The target is a putative restriction endonuclease domain-containing protein from Actinomycetes.

Target sequence: MNGKLGVKAVLDGDHGRIIAWLTQICMQSGEGRWLFPEQGLRIETHRKGNARPDGLLAPIDTFVGQGEWADPEGVLMVVEVTSGDSDTDRRDRAEKPRAYAETGLPVYLLIDRDTCEVKVHSAPDGVRYEQVVTVPFGKSVALPDPVGIELDTEPLKDWVH

Starting nanobody, numbered sequentially along the chain: QVQLQESGGGLVQAGGSLRLSCAASGTILLIFLMGWYRQAPGKEREFVAAILLNGRTYYADSVKGRFTISRDNAKNTVYLQMNSLKPEDTAVYYCAVEAFDDESGRVGRYWGQGTQVTVSS

Predicted starting complex, target first:
């Protein structure tokens, strides 16, 4: 058990601020796409079941007519923001990169508030992401094609609680 | 909790016009996207139009040139002006927003209860 942030089942206002910040960046960066909060994805192709990422970047009309669990085709990026908790979260974080890569999601953005790092996973090969760029909060990092955004992570320093 | 209230639906003859409104209320810090979707009986819900916080608009091909979306940020209200209505526009129209909700601390997607639009020939 940790004595740091009260992190079990915590979705605090800083989590929402990070997603709001990313939403505005994605909105300003290109036409016809949108960062959808908490849209479920079907990832059963590799027997991993379903996922509900904190954010999904996709064409604005991608999820029309797809219920709670949408087909991942067309998704450009998935985003996860950690709650800052436990060994269980660390194990789940290790498994998510594999599941998303097996599904073929082009970019996986992890904002890790436990380590204060941003991890950008790209170039999925059906097994894993071949490229992982890690920067500490405060450094710029590229979200590569098909996303095509240069992300200034300085604001994340204010949202680690 | 964010709540949405649609109004302005009704019965109209083909070629006519209606204006839908949807007001968002609750503990809203910011609304990023306001949009309209519709669902005809026996069909899946489909996208109609969206307007982003930066004012950019998007329309389904089936409504381009006939429908106009707008928003009033001071009132947290989105409008859909529907002109040159056709019988195939008959559906329940749903308002949706994506908003940063102060109470939950999350960016979420919220739906209204829907308003019926019926276009008679």
């Amino acid at each position: 058990m940790n004595g740091k942030l009260g992190v079990k089942a915590v979705l605090d206002g800083d989590h929402g601020r990070i997603i709001a910040w990313l939403t505005q960046i994605c909105m300003q960066s290109g036409e016809g796409r949108w960062l959808f909060p908490e849209q479920g994805l079907r990832i059963e192709t590799h027997r991993k079941g379903n996922a509900r990422p904190d954010g999904l970047l996709a064409p604005i009309d991608t999820f029309v007519g797809q219920g709670e669990w949408a087909d991942p085709e067309g998704v450009l990026m998935v985003v996860e923001v950690t709650s800052g908790d436990s060994d269980t979260d660390r194990r789940d974080r290790a498994e998510k990169p594999r599941a998303y890569a097996e599904t073929g999601l082009p970019v996986y953005l992890l904002i890790d508030r436990d380590t204060c790092e941003v991890k950008v996973h790209s170039a999925p090969d059906g097994v894993r992401y071949e490229q992982v760029v890690t920067v500490p909060f405060g450094k710029s990092v590229a979200l590569p094609d098909p996303v095509g955004i240069e992300l200034d992570t300085e604001p994340l320093k204010d949202w680690v609680h | 909790q964010v709540q949405l209230q649609e109004s302005g639906g009704g019965l109209v003859q083909a070629g006519g016009s209606l204006r839908l409104s949807c007001a968002a209320s609750g503990t809203i810090l910011l609304i990023f996207l306001m949009g309209w979707y519709r669902q005809a009986p026996g069909k899946e819900r489909e996208f109609v139009a969206a307007i982003l916080l930066n004012g950019r608009t998007y329309y389904a091909d089936s409504v381009k040139g006939r429908f106009t979306i707008s928003r009033d940020n001071a009132k947290n209200t989105v409008y859909l002006q529907m002109n040159s209505l056709k019988p195939e526009d008959t559906a329940v129209y749903y308002c949706a927003v994506e908003a940063f909700d102060d109470e939950s601390g999350r960016v979420g997607r919220y739906w209204g209860q829907g308003t019926q639009v019926t276009v008679s020939s």

Nothing here is measured in the laboratory: structures and effects on binding alike are computed predictions.

With the starting nanobody as the baseline, what does F100Y in CDR3 do?

Result: The variant is predicted to bind more weakly. The binder's Phe100 rests against Gly16, Arg17 and Ala20 on a target helix. Tyrosine keeps those contacts and adds a hydrogen bond to the backbone of the target's Gly13. Elsewhere, however, the binder's Glu44 leaves the target's Gly65, and its Arg56 fits less closely against the target's Glu31. An added hydrogen bond need not improve the interface as a whole.

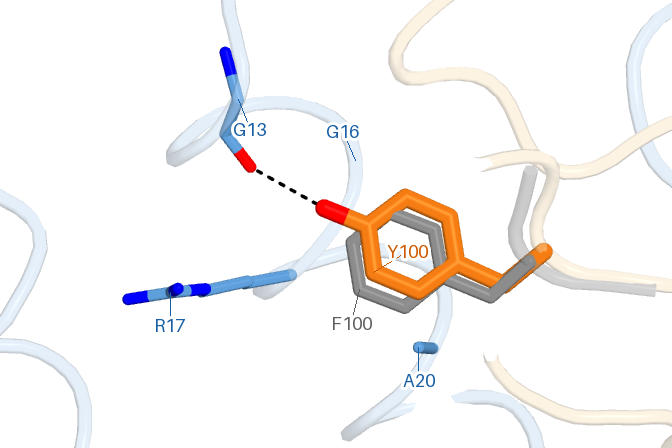
F100Y beside target residues Gly13, Gly16, Arg17 and Ala20, with the old side chain gray, the new one orange and the target blue. In every panel, a dashed line is a polar contact in that particular model; the description keeps to bonds found in a majority of the models.

What happens when R106N puts a short, neutral side chain into CDR3?

Result: Predicted binding is much weaker. The binder's Arg106 lies against the target's Leu11 and forms a salt bridge with its Glu38. With asparagine, the nanobody cannot be placed reliably on the target. Arginine's reach and positive charge probably both matter.

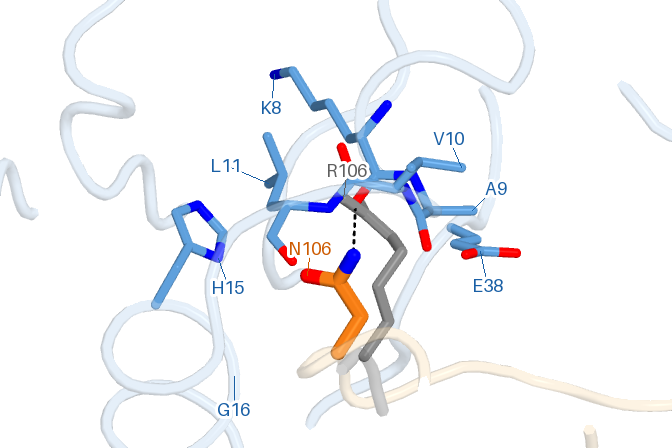
R106N with nearby target residues, including Leu11, His15 and Glu38.

Is there room for G108V, further along CDR3?

Result: The edit is predicted to diminish binding sharply. The binder's Gly108 only grazes the target's Pro37, and the valine variant has no dependable bound arrangement. Glycine may be needed for its small size, or for backbone angles that a branched residue adopts poorly.

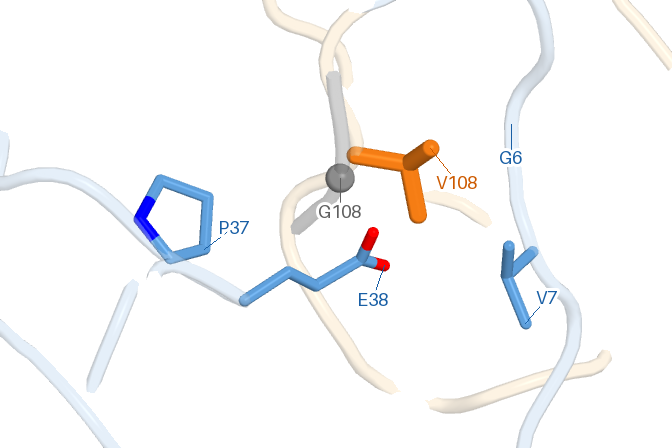
G108V near the target's Gly6, Val7, Pro37 and Glu38.

Can lysine stand in for arginine in CDR2, through R56K?

Result: The modelled interaction gets weaker. The binder's Arg56 lies along Glu31 in a target loop and forms a salt bridge with it. Lysine keeps the charge but makes no lasting contact, and the binder's Tyr58 loses its hydrogen bond to the backbone of the target's Gly32. Arginine's broad, flat guanidinium group seems to hold this loop in a way that charge alone does not.

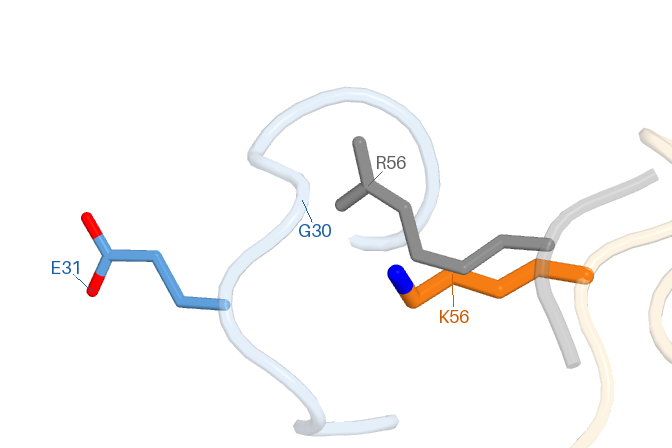
R56K beside the target's Gly30 and Glu31.

How does R56H compare at the same position?

Result: This variant is predicted to bind far more weakly than the baseline. Where arginine pairs with the target's Glu31, histidine leaves the whole docking arrangement uncertain. It is shorter and mostly uncharged at neutral pH, so it probably cannot supply the salt bridge.

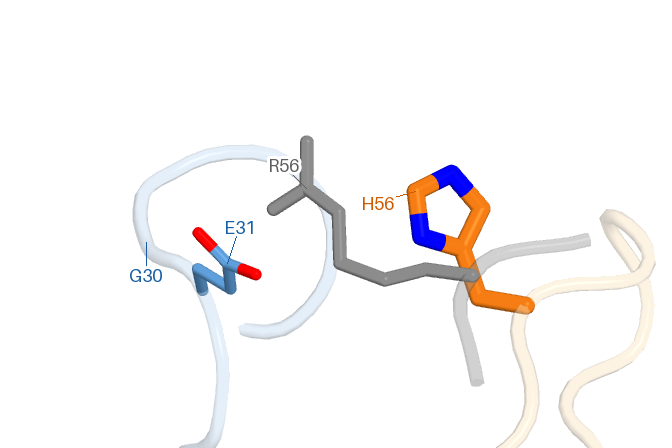
R56H beside the target's Gly30 and Glu31.

What does N54M do where CDR2 meets the target's Met27?

Result: Predicted binding is weaker by a wide margin. The binder's Asn54 touches Met27, so a hydrophobic replacement might seem a natural match, yet no trustworthy complex emerges. Asparagine often stabilizes tight turns, and that role may count for more here than extra nonpolar surface.

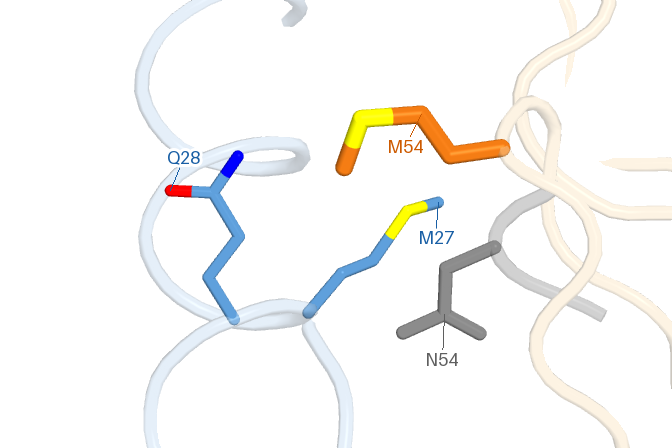
N54M near the target's Met27 and Gln28.

How does S104V fare, at the edge of the interface in CDR3?

Result: The modelled interaction gets much weaker. The binder's Ser104 merely brushes the target's Leu11, but with valine the nanobody's placement becomes unreliable. So faint a contact does not explain the loss. Valine may disturb the loop that presents the binder's Gly105 and Arg106.

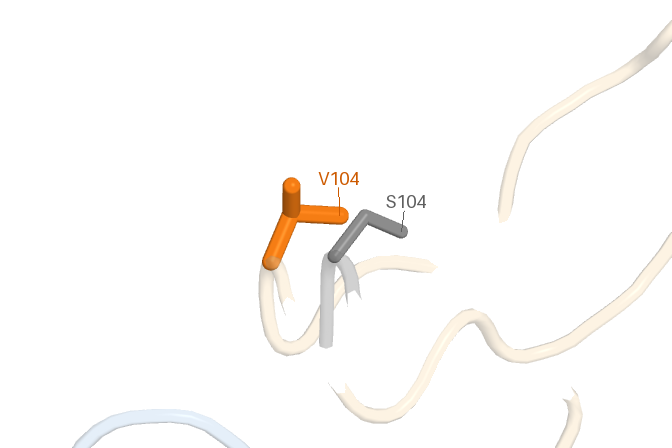
S104V, with no target residue close enough to be drawn.

Does it matter if L33I swaps leucine for its isomer in CDR1?

Result: The swap is predicted to diminish binding greatly. The binder's Leu33 nestles against the target's Trp34 and Ile60, whereas the isoleucine variant finds no convincing fit. Isoleucine is similarly hydrophobic but branches closer to the backbone, which suggests that shape matters at this spot.

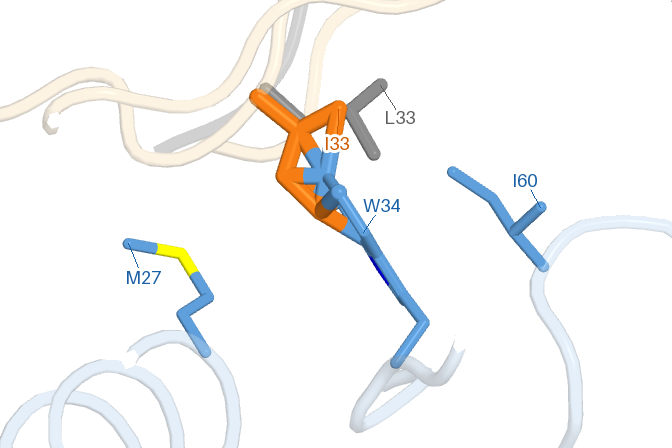
L33I near the target's Met27, Trp34 and Ile60.

What about L30V, a smaller side chain earlier in CDR1?

Result: The variant is predicted to bind more tightly, and it becomes the baseline. The binder's Leu30 only skims the target's Gln24, and valine has no persistent target contact. Meanwhile the binder's Tyr58 gains contact with the target's Glu31, and its Glu44 loses contact with the target's Gly65. These shifts do not clearly explain the gain, which may come from how CDR1 settles.

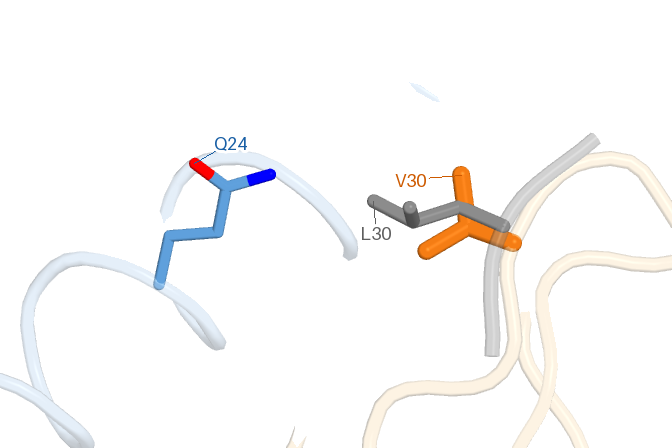
L30V near the target's Gln24.

With Val30 in place, what follows from E98N in CDR3?

Result: Predicted binding is far weaker. The binder's Glu98 hydrogen-bonds to Trp34 and lies against both Trp34 and Pro37 on a target strand. With asparagine, no well-defined complex is predicted. The shorter, neutral side chain probably cannot reproduce glutamate's reach and strength as a hydrogen-bond acceptor.

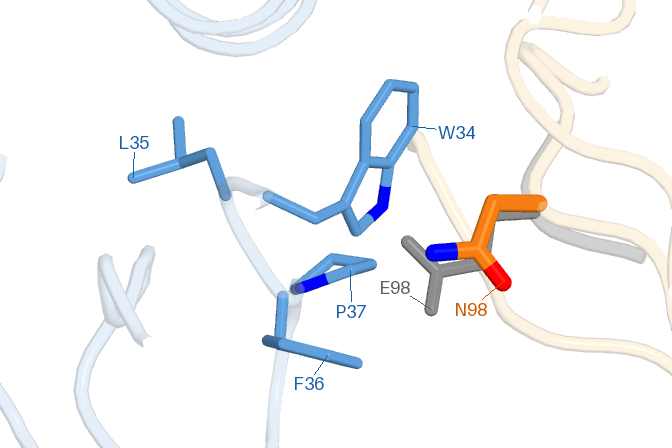
E98N beside the target's Trp34, Leu35, Phe36 and Pro37.

What comes of R109F, which trades a charge for an aromatic ring late in CDR3?

Result: The edit is predicted to boost binding and joins L30V in the baseline. Before the edit, the binder's Arg109 leans on the target's Phe36; phenylalanine makes only glancing contact with the target's Pro37. The binder's Glu44 returns to the target's Gly65, while its Tyr58 parts from the target's Glu31. A ring may suit these nonpolar neighbours better than a charge does, though the contacts alone do not show why.

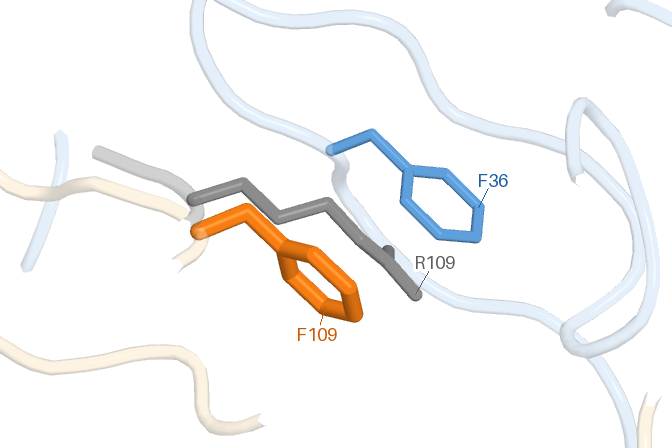
R109F beside the target's Phe36.

Next to the binder's Phe109, how does G108P behave?

Result: The modelled interaction gets far weaker. Glycine's light touch on the target's Pro37 gives way to a complex too uncertain to interpret. Proline, like valine, adds bulk and restricts the backbone, so both variants suggest that CDR3 needs glycine's smallness or flexibility here.

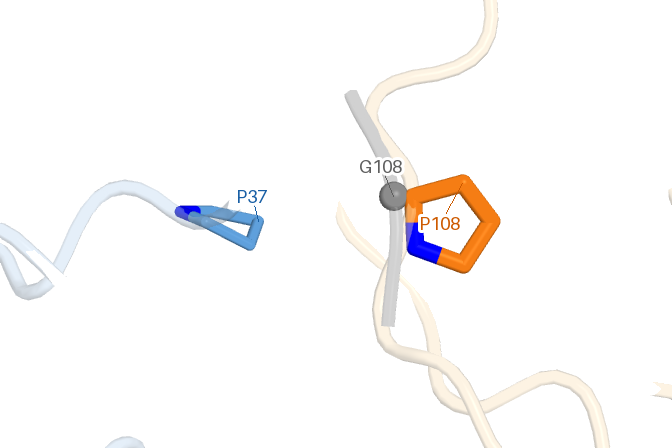
G108P near the target's Pro37.

What is the effect of L52M in CDR2?

Result: The variant is predicted to bind much more weakly. Methionine touches the target's Met27 and Trp34, just as leucine does. The binder's Glu98 gains a hydrogen bond to the target's Thr23, while its Glu44 and Arg106 lose contact with the target's Gly65 and Leu11, respectively. A longer, more flexible side chain may seat the nanobody differently even while keeping the same partners.

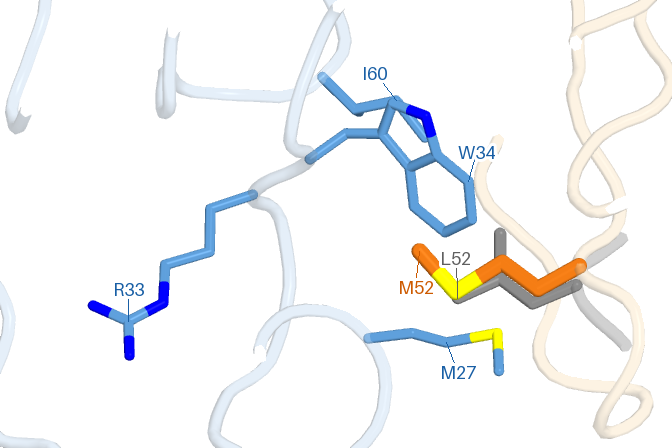
L52M among the target's Met27, Arg33, Trp34 and Ile60.

And a ring at that position, with L52F?

Result: Here too, predicted binding is much weaker. Phenylalanine keeps leucine's contacts with the target's Met27 and Trp34 and extends to its Ile60. The binder's Phe47 also reaches Ile60, although its Glu44 leaves the target's Gly65. The added contacts do not account for the outcome. Together with L52M, this suggests a site that fits leucine's compact shape.

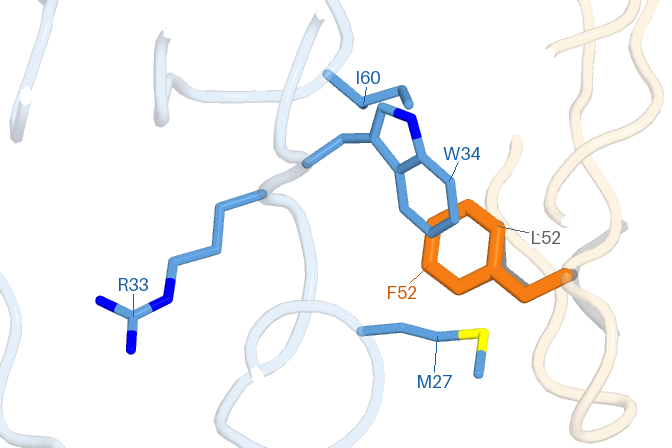
L52F among the target's Met27, Arg33, Trp34 and Ile60.

Back in CDR1, what does L33D do?

Result: The edit is predicted to diminish binding severely. Leucine covers the target's Trp34 and Ile60, while the aspartate variant cannot be docked with any certainty. Burying a short, charged group against these hydrophobic residues probably costs it its surrounding water and offers little in return.

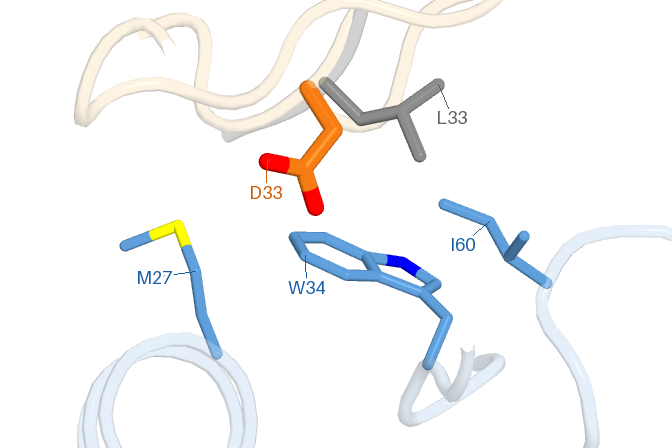
L33D, laid onto the earlier design's pose, near the target's Met27, Trp34 and Ile60.

How does the interface respond to Y58I in CDR2?

Result: The modelled interaction gets much weaker. The binder's Tyr58 touches the target's Gly32 and Ile60 and hydrogen-bonds to the Gly32 backbone. Isoleucine retains only the Ile60 contact. The binder's Tyr37, Glu44 and Arg106 also come away from the target's Val64, Gly65 and Leu11, respectively. Tyrosine's ring and hydroxyl together appear to steady a wider stretch of the interface.

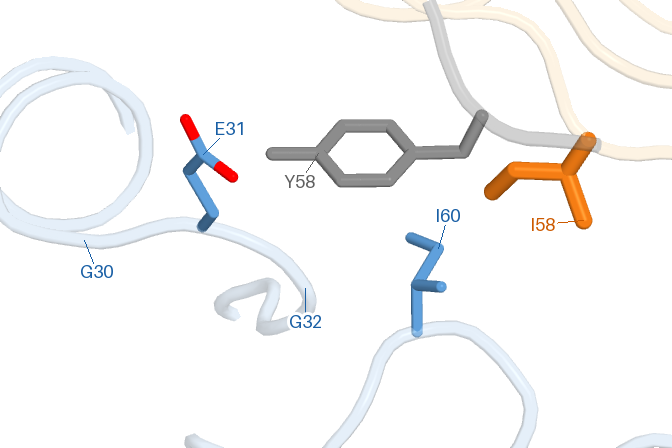
Y58I near the target's Gly30, Glu31, Gly32 and Ile60.

Where does L33Y, an aromatic edit in CDR1, lead?

Result: Predicted binding is stronger, and the baseline takes on this edit. Tyrosine meets the target's Trp34 and Ile60, as leucine does. The binder's Phe109 now settles against the target's Phe36 and Pro37, and its Arg106 shifts from the target's Leu11 to His15. A broad ring plausibly covers this hydrophobic patch better than leucine, without isoleucine's early branch or aspartate's charge.

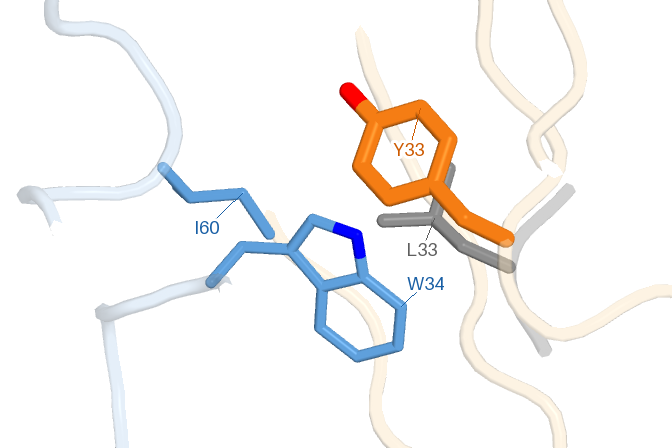
L33Y beside the target's Trp34 and Ile60.

What happens when G105D adds an acidic side chain to CDR3?

Result: The variant is predicted to bind far more weakly. The binder's Gly105 forms a backbone-to-backbone hydrogen bond with the target's Gly16. Aspartate loses that bond and touches the target's Gly13 instead, while the binder's Arg106 slips from His15 back to Leu11 on the target. A side chain here probably keeps the two backbones apart, and the target's nearby Asp12 may repel the new charge.

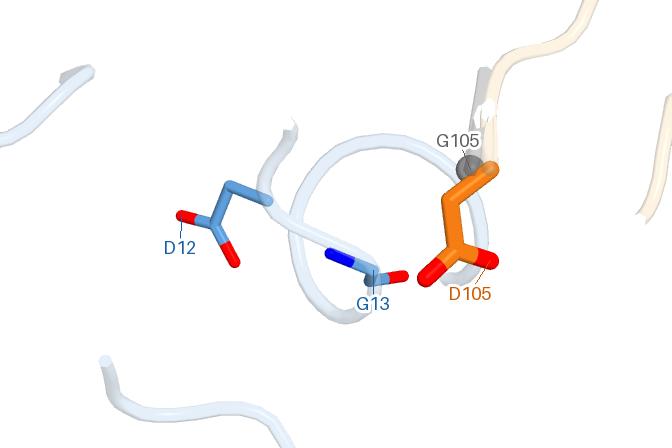
G105D near the target's Asp12 and Gly13.

The best design carries L30V, L33Y and R109F. It is predicted to bind far more tightly than the starting nanobody, with a confidently modelled interface.

Final sequence: QVQLQESGGGLVQAGGSLRLSCAASGTILVIFYMGWYRQAPGKEREFVAAILLNGRTYYADSVKGRFTISRDNAKNTVYLQMNSLKPEDTAVYYCAVEAFDDESGRVGFYWGQGTQVTVSS

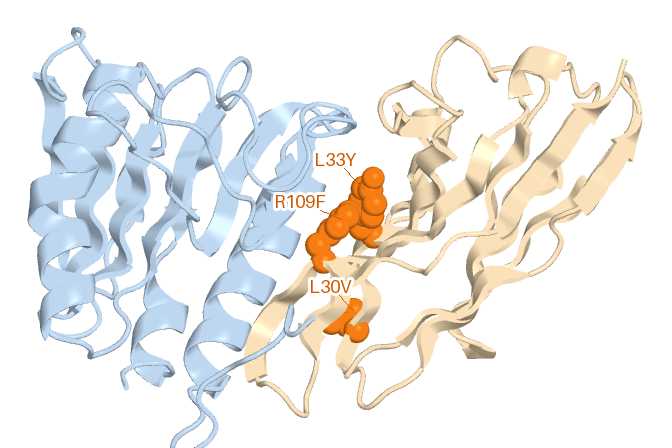
The whole final complex, with the target pale blue, the binder pale orange and the side chains that differ from the start as orange spheres.

So what does this target want from a binder? The predictions favor close-fitting cover for its hydrophobic patch of Met27, Trp34 and Ile60, supplied by the binder's Tyr33 and Leu52. The binder's Phe32, Phe100 and Val107 line the target helix around Ala20, and its Phe109 meets the target's Phe36 and Pro37. At the binder's peripheral position 30, valine is preferred to leucine.

The predictions also favor precisely placed polar groups. The binder's Arg56 pairs with the target's Glu31, and its Arg106 with the target's Glu38 and, in the final model, Asp54. The binder's Glu98 hydrogen-bonds to the target's Trp34, and its Tyr58 to the backbone of the target's Gly32. Small loop residues in the binder are best kept: Asn54, Ser104, Gly108 and Gly105, whose backbone bonds directly to the target helix.

In the binder, the predictions argue against shortening those polar anchors, adding bulk at the small loop positions, placing isoleucine or aspartate at 33, or placing methionine or phenylalanine at 52. They also discourage tyrosine at 100, where even a new hydrogen bond comes with weaker predicted binding.